Substitutions in a nanobody against a DUF739 domain-containing protein

Target, a bacterial DUF739 domain-containing protein: MIDVAKLKGKIAEKGTSQVKLAKILNITPKTFYDKMKKGVFTNIEIEMLVKELDIKNPMEIFFAD

Starting nanobody, numbered sequentially rather than by an antibody scheme: QVQLVETGGGLVQPGGSLRLSCTASGYISNLVLMNWVRQAPGKGLEWLSGIFVDLGSKYYVDSVKGRFTISRDNAKNTLYLQMNSLQPDDTAVYFCARVNGNPETGGSRIYWGQGTQVTVSS

Computed backbone of the complex, before any changes:
Amino acid sequence: MIDVAKLKGKIAEKGTSQVKLAKILNITPKTFYDKMKKGVFTNIEIEMLVKELDIKNPMEIFFAD
Amino acid sequence: QVQLVETGGGLVQPGGSLRLSCTASGYISNLVLMNWVRQAPGKGLEWLSGIFVDLGSKYYVDSVKGRFTISRDNAKNTLYLQMNSLQPDDTAVYFCARVNGNPETGGSRIYWGQGTQVTVSS
């Protein structure tokens, strides 16, 4: 289960934005917002977000509970 | 249905090395991430390292960076942790964990091994 609150916190901590991350994932900002709302990203998208946001423990954010 | 078996633990002197293995039997669909976790005596679980299945990106907690190396052998369905420069505070039960995803729900499931003991003591 994705912890969206923690993910938003990491985005703010790194000084980036959902718009910038959407570009990195090669999707529109609307698609990114929808994925954040649903808490559903593909496996590749999760890996790219972990790399871009320098997330140390991916299980805490993307595979919680 | 799915069983994970860790091996390679044991007693080692400070400064020594061990290589842990985690072999899966059975099928895990939608495998996303493979991890090593440890639990020291009287403490909670500590996440050490993970490797993503698709792109192979590797991650480490700061306390083990440069000393521990995660790797895998897909042909043997095995995850490895090479541990170098071991110190007494690395003493713990070490578990592997495999995460599968569910793209329809965003849910996930974690499969755990039974653990292998690593003791670092002179």
């Amino acid at each position: 289960m994705i912890d969206v609150a923690k993910l938003k916190g990491k985005i703010a901590e790194k000084g980036t934005s959902q718009v910038k991350l959407a570009k990195i994932l090669n999707i529109t900002p609307k698609t990114f917002y929808d994925k954040m709302k649903k808490g559903v990203f593909t496996n590749i998208e999760i890996e790219m977000l972990v790399k871009e946001l320098d997330i140390k423990n991916p299980m805490e954010i993307f595979f919680a509970d | 249905q799915v069983q994970l078996v860790e091996t390679g633990g044991g007693l080692v002197q400070p400064g020594g090395s061990l290589r842990l293995s985690c072999t899966a039997s059975g099928y895990i669909s939608n495998l996303v991430l493979m991890n090593w976790v440890r639990q020291a005596p009287g403490k909670g679980l500590e996440w050490l390292s993970g490797i993503f299945v698709d792109l192979g990106s590797k991650y480490y907690v700061d306390s083990v960076k440069g000393r521990f190396t995660i790797s895998r052998d897909n042909a043997k369905n095995t995850l490895y942790l090479q541990m170098n420069s071991l110190q007494p505070d690395d003493t713990a039960v070490y578990f592997c964990a495999r995460v599968n995803g569910n793209p329809e729900t965003g849910g996930s499931r974690i499969y755990w091994g039974q653990g292998t003991q690593v003791t670092v003591s002179s």

All structures and binding outcomes here were predictions, with no experimental measurements behind them.

Step 1. Two substitutions were made in the binder's CDR3, glycine 107 to serine and isoleucine 110 to threonine. Predicted affinity was far higher than for the starting nanobody. Gly107 had made no stable contact, whereas Ser107 rested against target Asp65. Ile110 had packed against target Met59, which the smaller threonine only grazed. In CDR1, binder Val32 and Leu33 moved from target Phe63 to Phe62, and Leu33 also reached Met59, while binder Val99 left Phe63. The gain may have come from the new contact or from this hydrophobic repacking, and neither substitution could be credited alone. This variant became the working design.

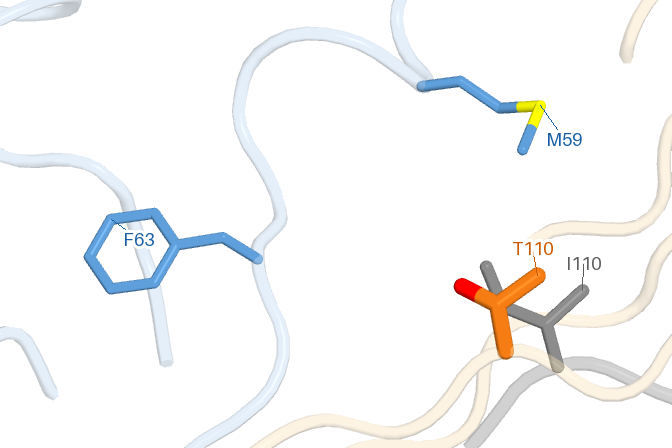
Isoleucine 110 to threonine near target Met59 and Phe63, with the old side chain in gray, the new one in orange and target residues in blue. Throughout, dashed lines are the polar contacts of just the one model drawn; the description keeps to bonds found in a majority of the models.

Step 2. Changing leucine 31 to histidine and leucine 55 to valine gave a variant that ranked far worse than the working design. Position 31 brushed target Asn43 with either side chain. In CDR2, Leu55 had both packed against target Glu47 and hydrogen-bonded to it through the backbone, and Val55 kept only the packing. Valine branches close to the backbone and may have fitted this turn less well than leucine. Binder Val32 and Leu33 also slid back to target Phe63. Neither substitution was kept.

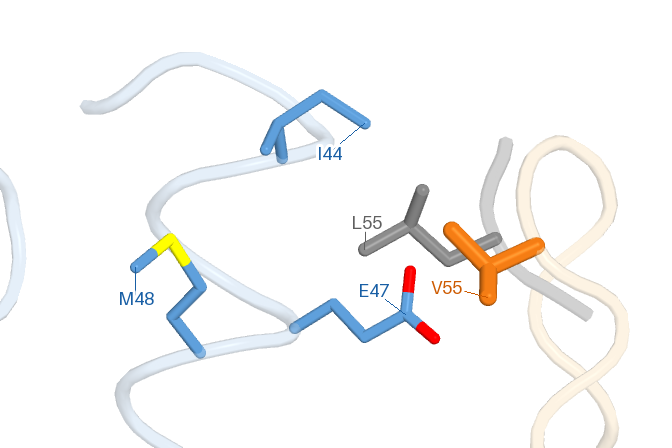
Leucine 55 to valine, with target Ile44, Glu47 and Met48.

Step 3. Serine 57 went to methionine and serine 108 to arginine. Predicted affinity decreased, and the pair was dropped. Met57 retained the backbone hydrogen bond to target Glu47 and reached target Lys51, but it had no hydroxyl to make serine's second bond to the carboxylate. Ser108 had hydrogen-bonded to the backbone of target Met1 and Phe63, whereas Arg108 merely lay against Phe63. Long side chains seemed a poor exchange for small polar ones at one or both sites.

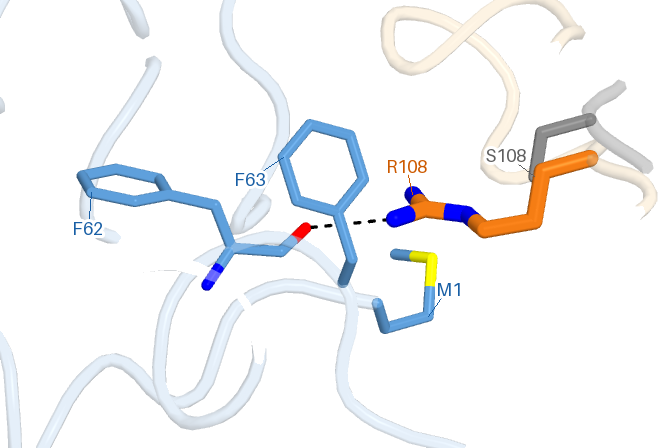
Serine 108 to arginine, with the old binder laid onto the new pose beside target Met1, Phe62 and Phe63.

Step 4. With valine 32 changed to serine and serine 107 to tyrosine, the design was inferior by the score and was set aside. Val32 had packed against target Asn43 and Phe62; Ser32 hydrogen-bonded to Asn43 and touched Phe63. Tyr107 left target Asp65 for Met1, and binder Leu33 lost target Met59 and Phe62. Reduced hydrophobic packing by CDR1 may have outweighed both the new hydrogen bond and a new salt bridge from binder Asp62 to target Lys56.

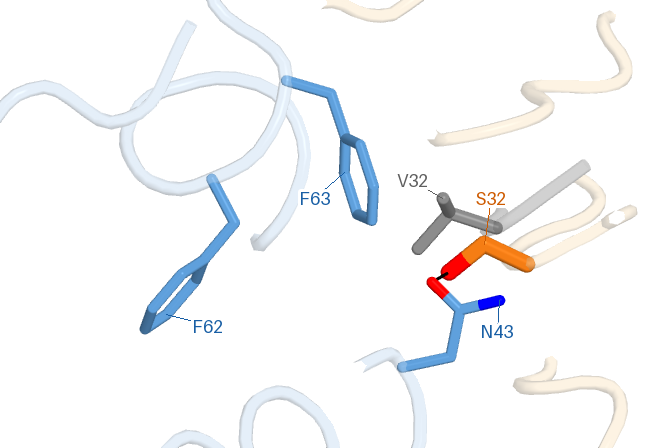
Valine 32 to serine, with target Asn43, Phe62 and Phe63.

Step 5. This step combined valine 32 to serine, asparagine 35 to isoleucine, alanine 97 to methionine and serine 107 to alanine. The set was predicted to destabilize the complex greatly. Ile35 packed against target Met59 as the asparagine had, and Met97 made fuller contact with it than alanine. Ser32 again hydrogen-bonded to target Asn43, but Ala107 lost target Asp65, and binder Leu33 lost target Pro58 and Phe62. Extra hydrophobic bulk around Met59 apparently did not offset the losses, and all four were discarded.

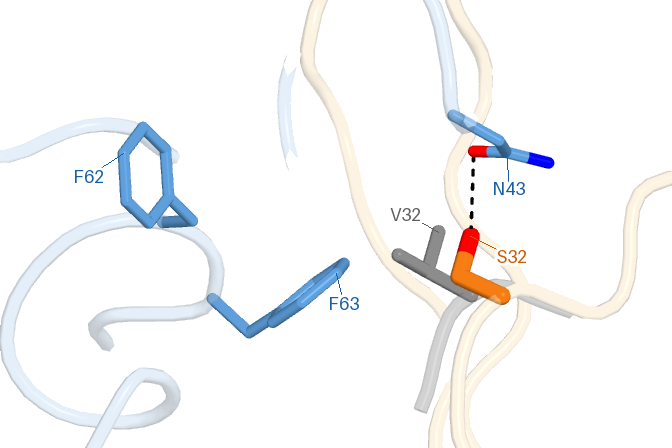
Valine 32 to serine, shown beside target Asn43, Phe62 and Phe63.

Step 6. Serine 57 to arginine was paired with threonine 105 to valine, and predicted affinity was far lower. Arg57 kept the backbone bond to target Glu47 but lost the side-chain one, and it brought a positive charge close to target Lys51. Thr105 had skimmed target Met1 and Val40, and Val105 skimmed only Val40. A long residue at 57 again looked unsuitable, probably aggravated here by charge repulsion. The working design stayed as it was.

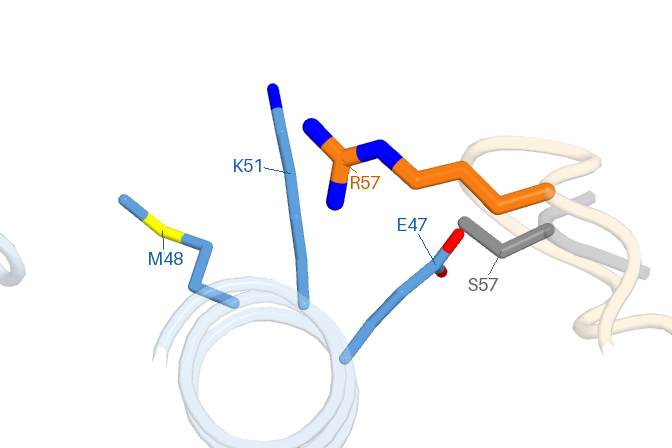
Serine 57 to arginine, with target Glu47, Met48 and Lys51.

Step 7. A single substitution, valine 32 to proline, ranked far worse and was rejected. Pro32 still met target Asn43 but exchanged Phe62 for Phe63. Its neighbour Leu33 made the same exchange, and both Leu33 and framework Trp47 lost target Met59. Proline restricts the backbone and lacks an amide hydrogen, so it may have distorted a stretch of CDR1 that valine fitted well.

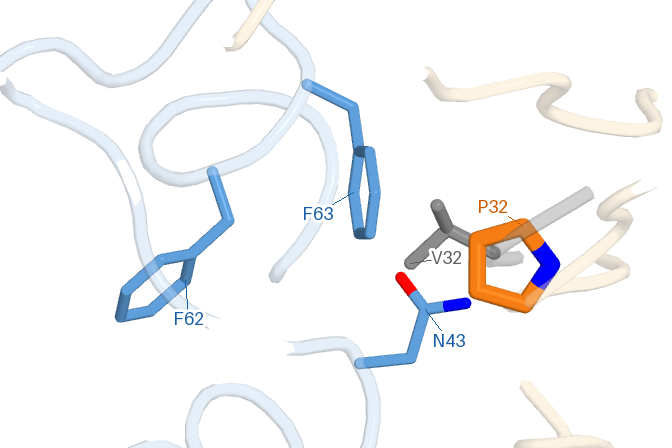
Valine 32 to proline, with target Asn43, Phe62 and Phe63.

Step 8. Asparagine 30 was changed to glycine and leucine 55 to valine. Predicted affinity decreased sharply. Gly30 gave up a faint contact with target Asn43. Val55 again lacked the backbone bond to target Glu47, and this time binder Gly56 and Ser57 lost theirs too, while binder Asp54 came away from target Ile44. This loosening of the CDR2 turn was the likeliest cause, although valine was never tested alone. The pair was not retained.

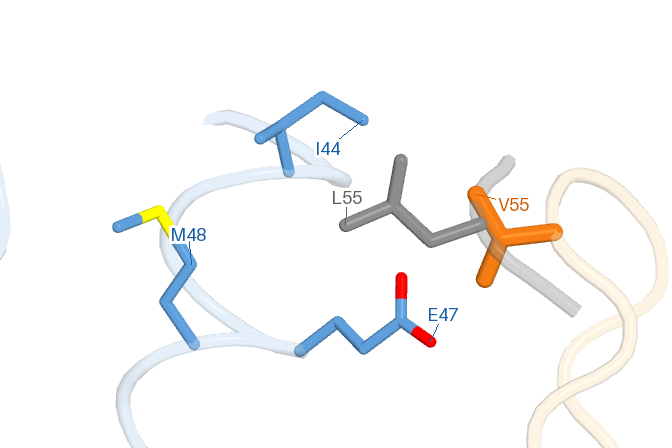
Leucine 55 to valine, shown beside target Ile44, Glu47 and Met48.

Step 9. This step combined leucine 31 to glutamate, serine 57 to threonine, glycine 101 to leucine and glutamate 104 to methionine. The result was superior by the score. Where Gly101 had no lasting contact, Leu101 packed against target Ile2 and Phe62. Glu31 turned a glancing contact with target Asn43 into a backbone hydrogen bond, and Met104 just reached target Val40. On the other side, Thr57 scarcely met target Glu47, and binder Gly56 and Ser108 lost their hydrogen bonds to the target. The added hydrophobic packing was a plausible contributor, but it was not isolated. All four entered the working design.

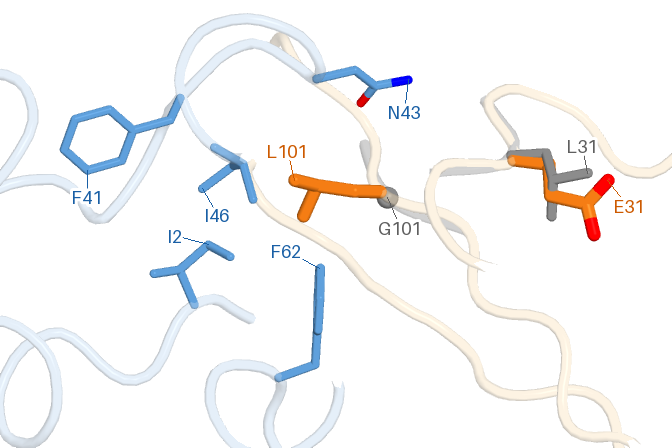
Glycine 101 to leucine and leucine 31 to glutamate, with target Ile2, Phe41, Asn43, Ile46 and Phe62.

Step 10. Glycine 106 to methionine was predicted to destabilize the complex. Gly106 had formed a backbone-to-backbone hydrogen bond with target Met1, whereas Met106 found no stable partner. Binder Glu31 and Val32 also lost their hold on target Asn43, although binder Asp54 gained a hydrogen bond there. Glycine may have allowed a CDR3 conformation that a residue with a side chain could not easily adopt, and it was kept.

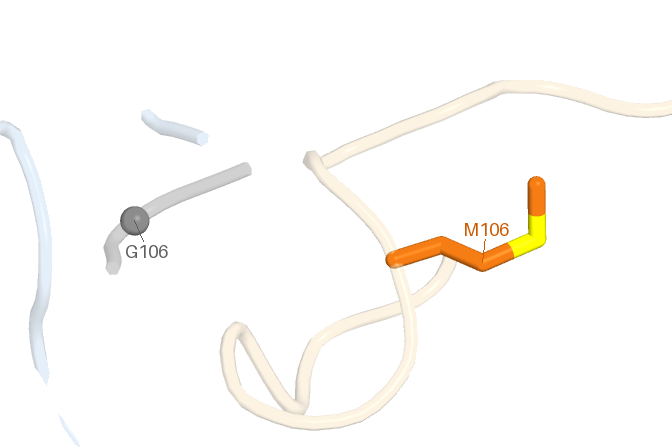
Glycine 106 to methionine, with the old binder laid onto the new pose and no target residue near enough to draw.

Step 11. Tyrosine 59 was changed to alanine, and predicted affinity increased. The tyrosine had packed against target Val50 and Pro58, while Ala59 only brushed target Ile55 and Lys56, so the local contacts did not explain the gain. Removing the ring may have let CDR2 settle, since binder Gly56 recovered its backbone bond to target Glu47. Binder Glu31 lost its bond to target Asn43, and Val32 and Leu33 returned to target Phe63, which suggested that this shift had not in itself been the fault in earlier steps. Ala59 was carried forward.

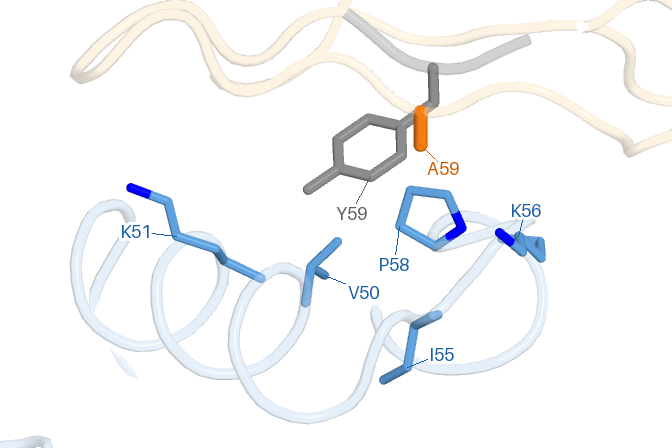
Tyrosine 59 to alanine, with target Val50, Lys51, Ile55, Lys56 and Pro58.

Step 12. Threonine 105 to glycine together with threonine 110 to serine ranked worse. Before and after, position 105 lay at the edge of target Val40 and position 110 at the edge of target Met59. Nothing changed elsewhere in the interface, so the contacts offered no explanation. Both threonines stayed.

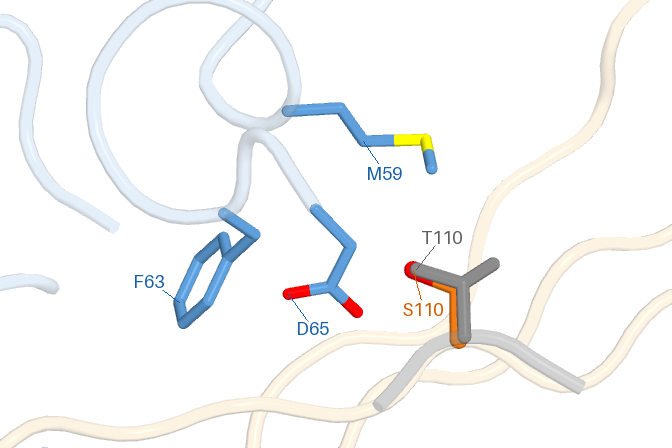
Threonine 110 to serine, with target Met59, Phe63 and Asp65.

Step 13. The substitutions were leucine 55 to histidine, valine 99 to methionine, threonine 105 to asparagine and serine 108 to phenylalanine. By the score, the variant was far inferior. His55 preserved both contacts with target Glu47 and added target Ile44, and Asn105 remained peripheral. Met99 traded target Phe63 for Met59 and Phe62, and Phe108 packed against Phe62 where serine had made only light contacts nearby. Binder Val32 and Leu33 both lost Phe63. The bulkier CDR3 may have displaced CDR1 from the aromatic patch, though a cost from histidine could not be excluded. None was adopted.

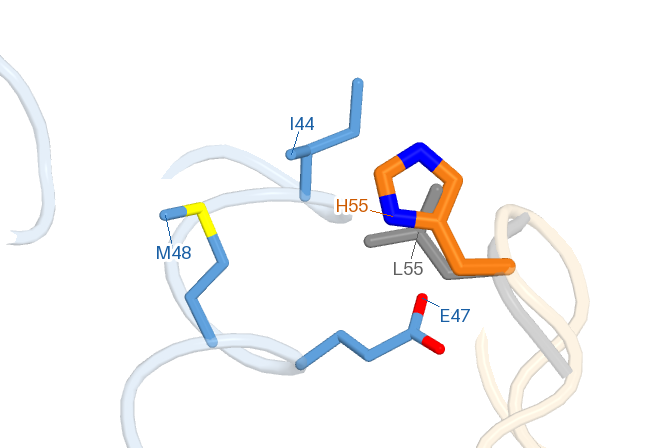
Leucine 55 to histidine, with target Ile44, Glu47 and Met48.

Step 14. When phenylalanine 52 went to isoleucine and leucine 55 to arginine, predicted affinity was far lower. Phe52 had covered target Ile46, Glu47, Val50 and Pro58, and Leu55 had helped hold Glu47. The variant could not be placed reliably on the target, so no new contacts could be assigned. Altering two central CDR2 residues at once may have removed the binder's main anchor. The working design was unchanged.

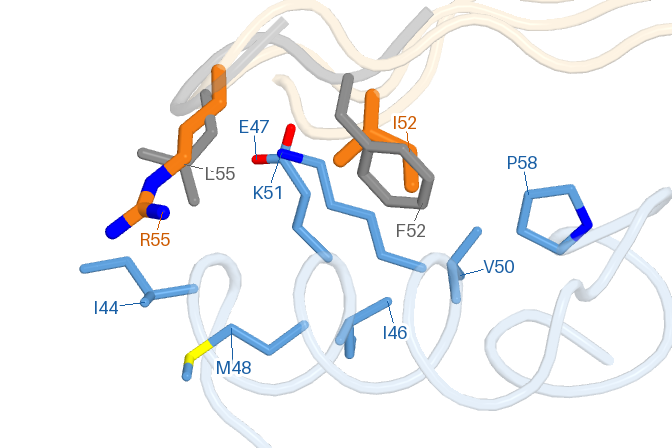
Phenylalanine 52 to isoleucine and leucine 55 to arginine, with target Ile44, Ile46, Glu47, Met48, Val50, Lys51 and Pro58.

Step 15. Valine 32 to leucine was combined with methionine 104 to glutamate, the starting residue there. Predicted affinity decreased, and both were dropped. Position 104 grazed target Val40 either way. Leu32 kept target Asn43 but moved from Phe63 to Ile46. Binder Leu101 also shifted onto Ile46, leaving Asn43 and Phe63, while binder Phe52 lost Ile46. The longer side chain at 32 appeared to crowd its neighbours.

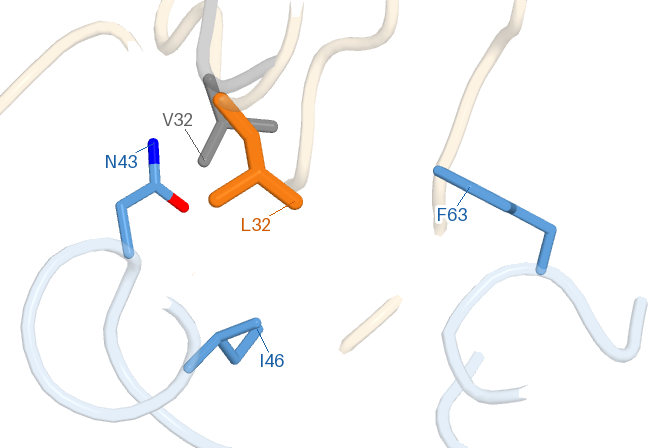
Valine 32 to leucine, with target Asn43, Ile46 and Phe63.

Step 16. Phenylalanine 52 to tyrosine was predicted to destabilize the complex strongly. Tyr52 still packed against target Glu47, Val50 and Pro58 but lost Ile46. Binder Gly56 lost its backbone bond to Glu47, while binder Asp54 gained a hydrogen bond to target Asn43. Since only a hydroxyl had been added, this largely hydrophobic site seemed closely matched to phenylalanine, which was retained.

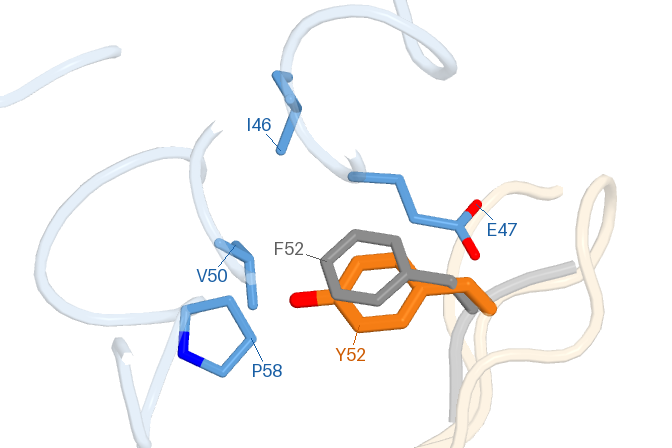
Phenylalanine 52 to tyrosine, with target Ile46, Glu47, Val50 and Pro58.

The best design overall was the one from step 11, carrying Glu31, Thr57, Ala59, Leu101, Met104, Ser107 and Thr110. It ranked far better than the start, and its interface was predicted with confidence.

Final sequence: QVQLVETGGGLVQPGGSLRLSCTASGYISNEVLMNWVRQAPGKGLEWLSGIFVDLGTKAYVDSVKGRFTISRDNAKNTLYLQMNSLQPDDTAVYFCARVNLNPMTGSSRTYWGQGTQVTVSS

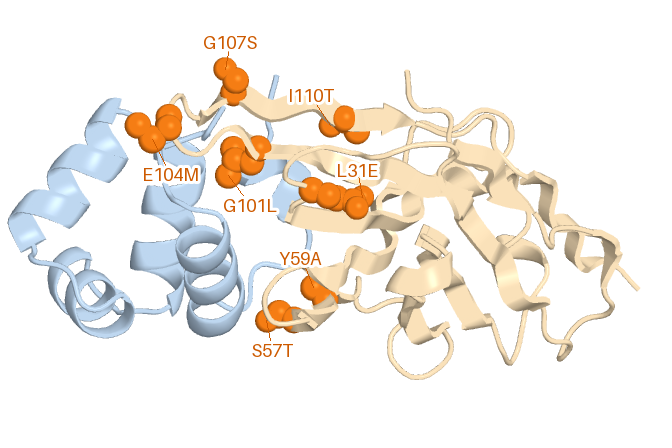
The final complex, with the target in pale blue, the binder in pale orange and side chains that differ from the start as orange spheres.

The predictions favored a binder that held target Glu47 with its CDR2 turn and covered the neighbouring hydrophobic surface with closely fitting side chains. Binder Phe52 supplied a nonpolar ring against target Ile46, Val50 and Pro58. The backbones of binder Leu55, Gly56 and Thr57 hydrogen-bonded to Glu47, with a small hydroxyl side chain at 57 adding another bond, and alanine was preferred to tyrosine at 59. Aliphatic binder residues Val32, Leu33, Val99 and Leu101 gathered around target Phe63, while binder Asn35, Trp47 and Ala97 covered target Met59. Polar contacts from binder Asn30 to target Asn43 and from binder Asp62 to target Lys56 completed the interface.

The clearest changes to avoid, each tested alone, were tyrosine at 52, proline at 32 and methionine in place of Gly106. With less certainty, because they came in combinations, the predictions also disfavored replacing Leu55, serine or leucine at 32, long or positive side chains at 57 near target Lys51, and added bulk at 99 and 108.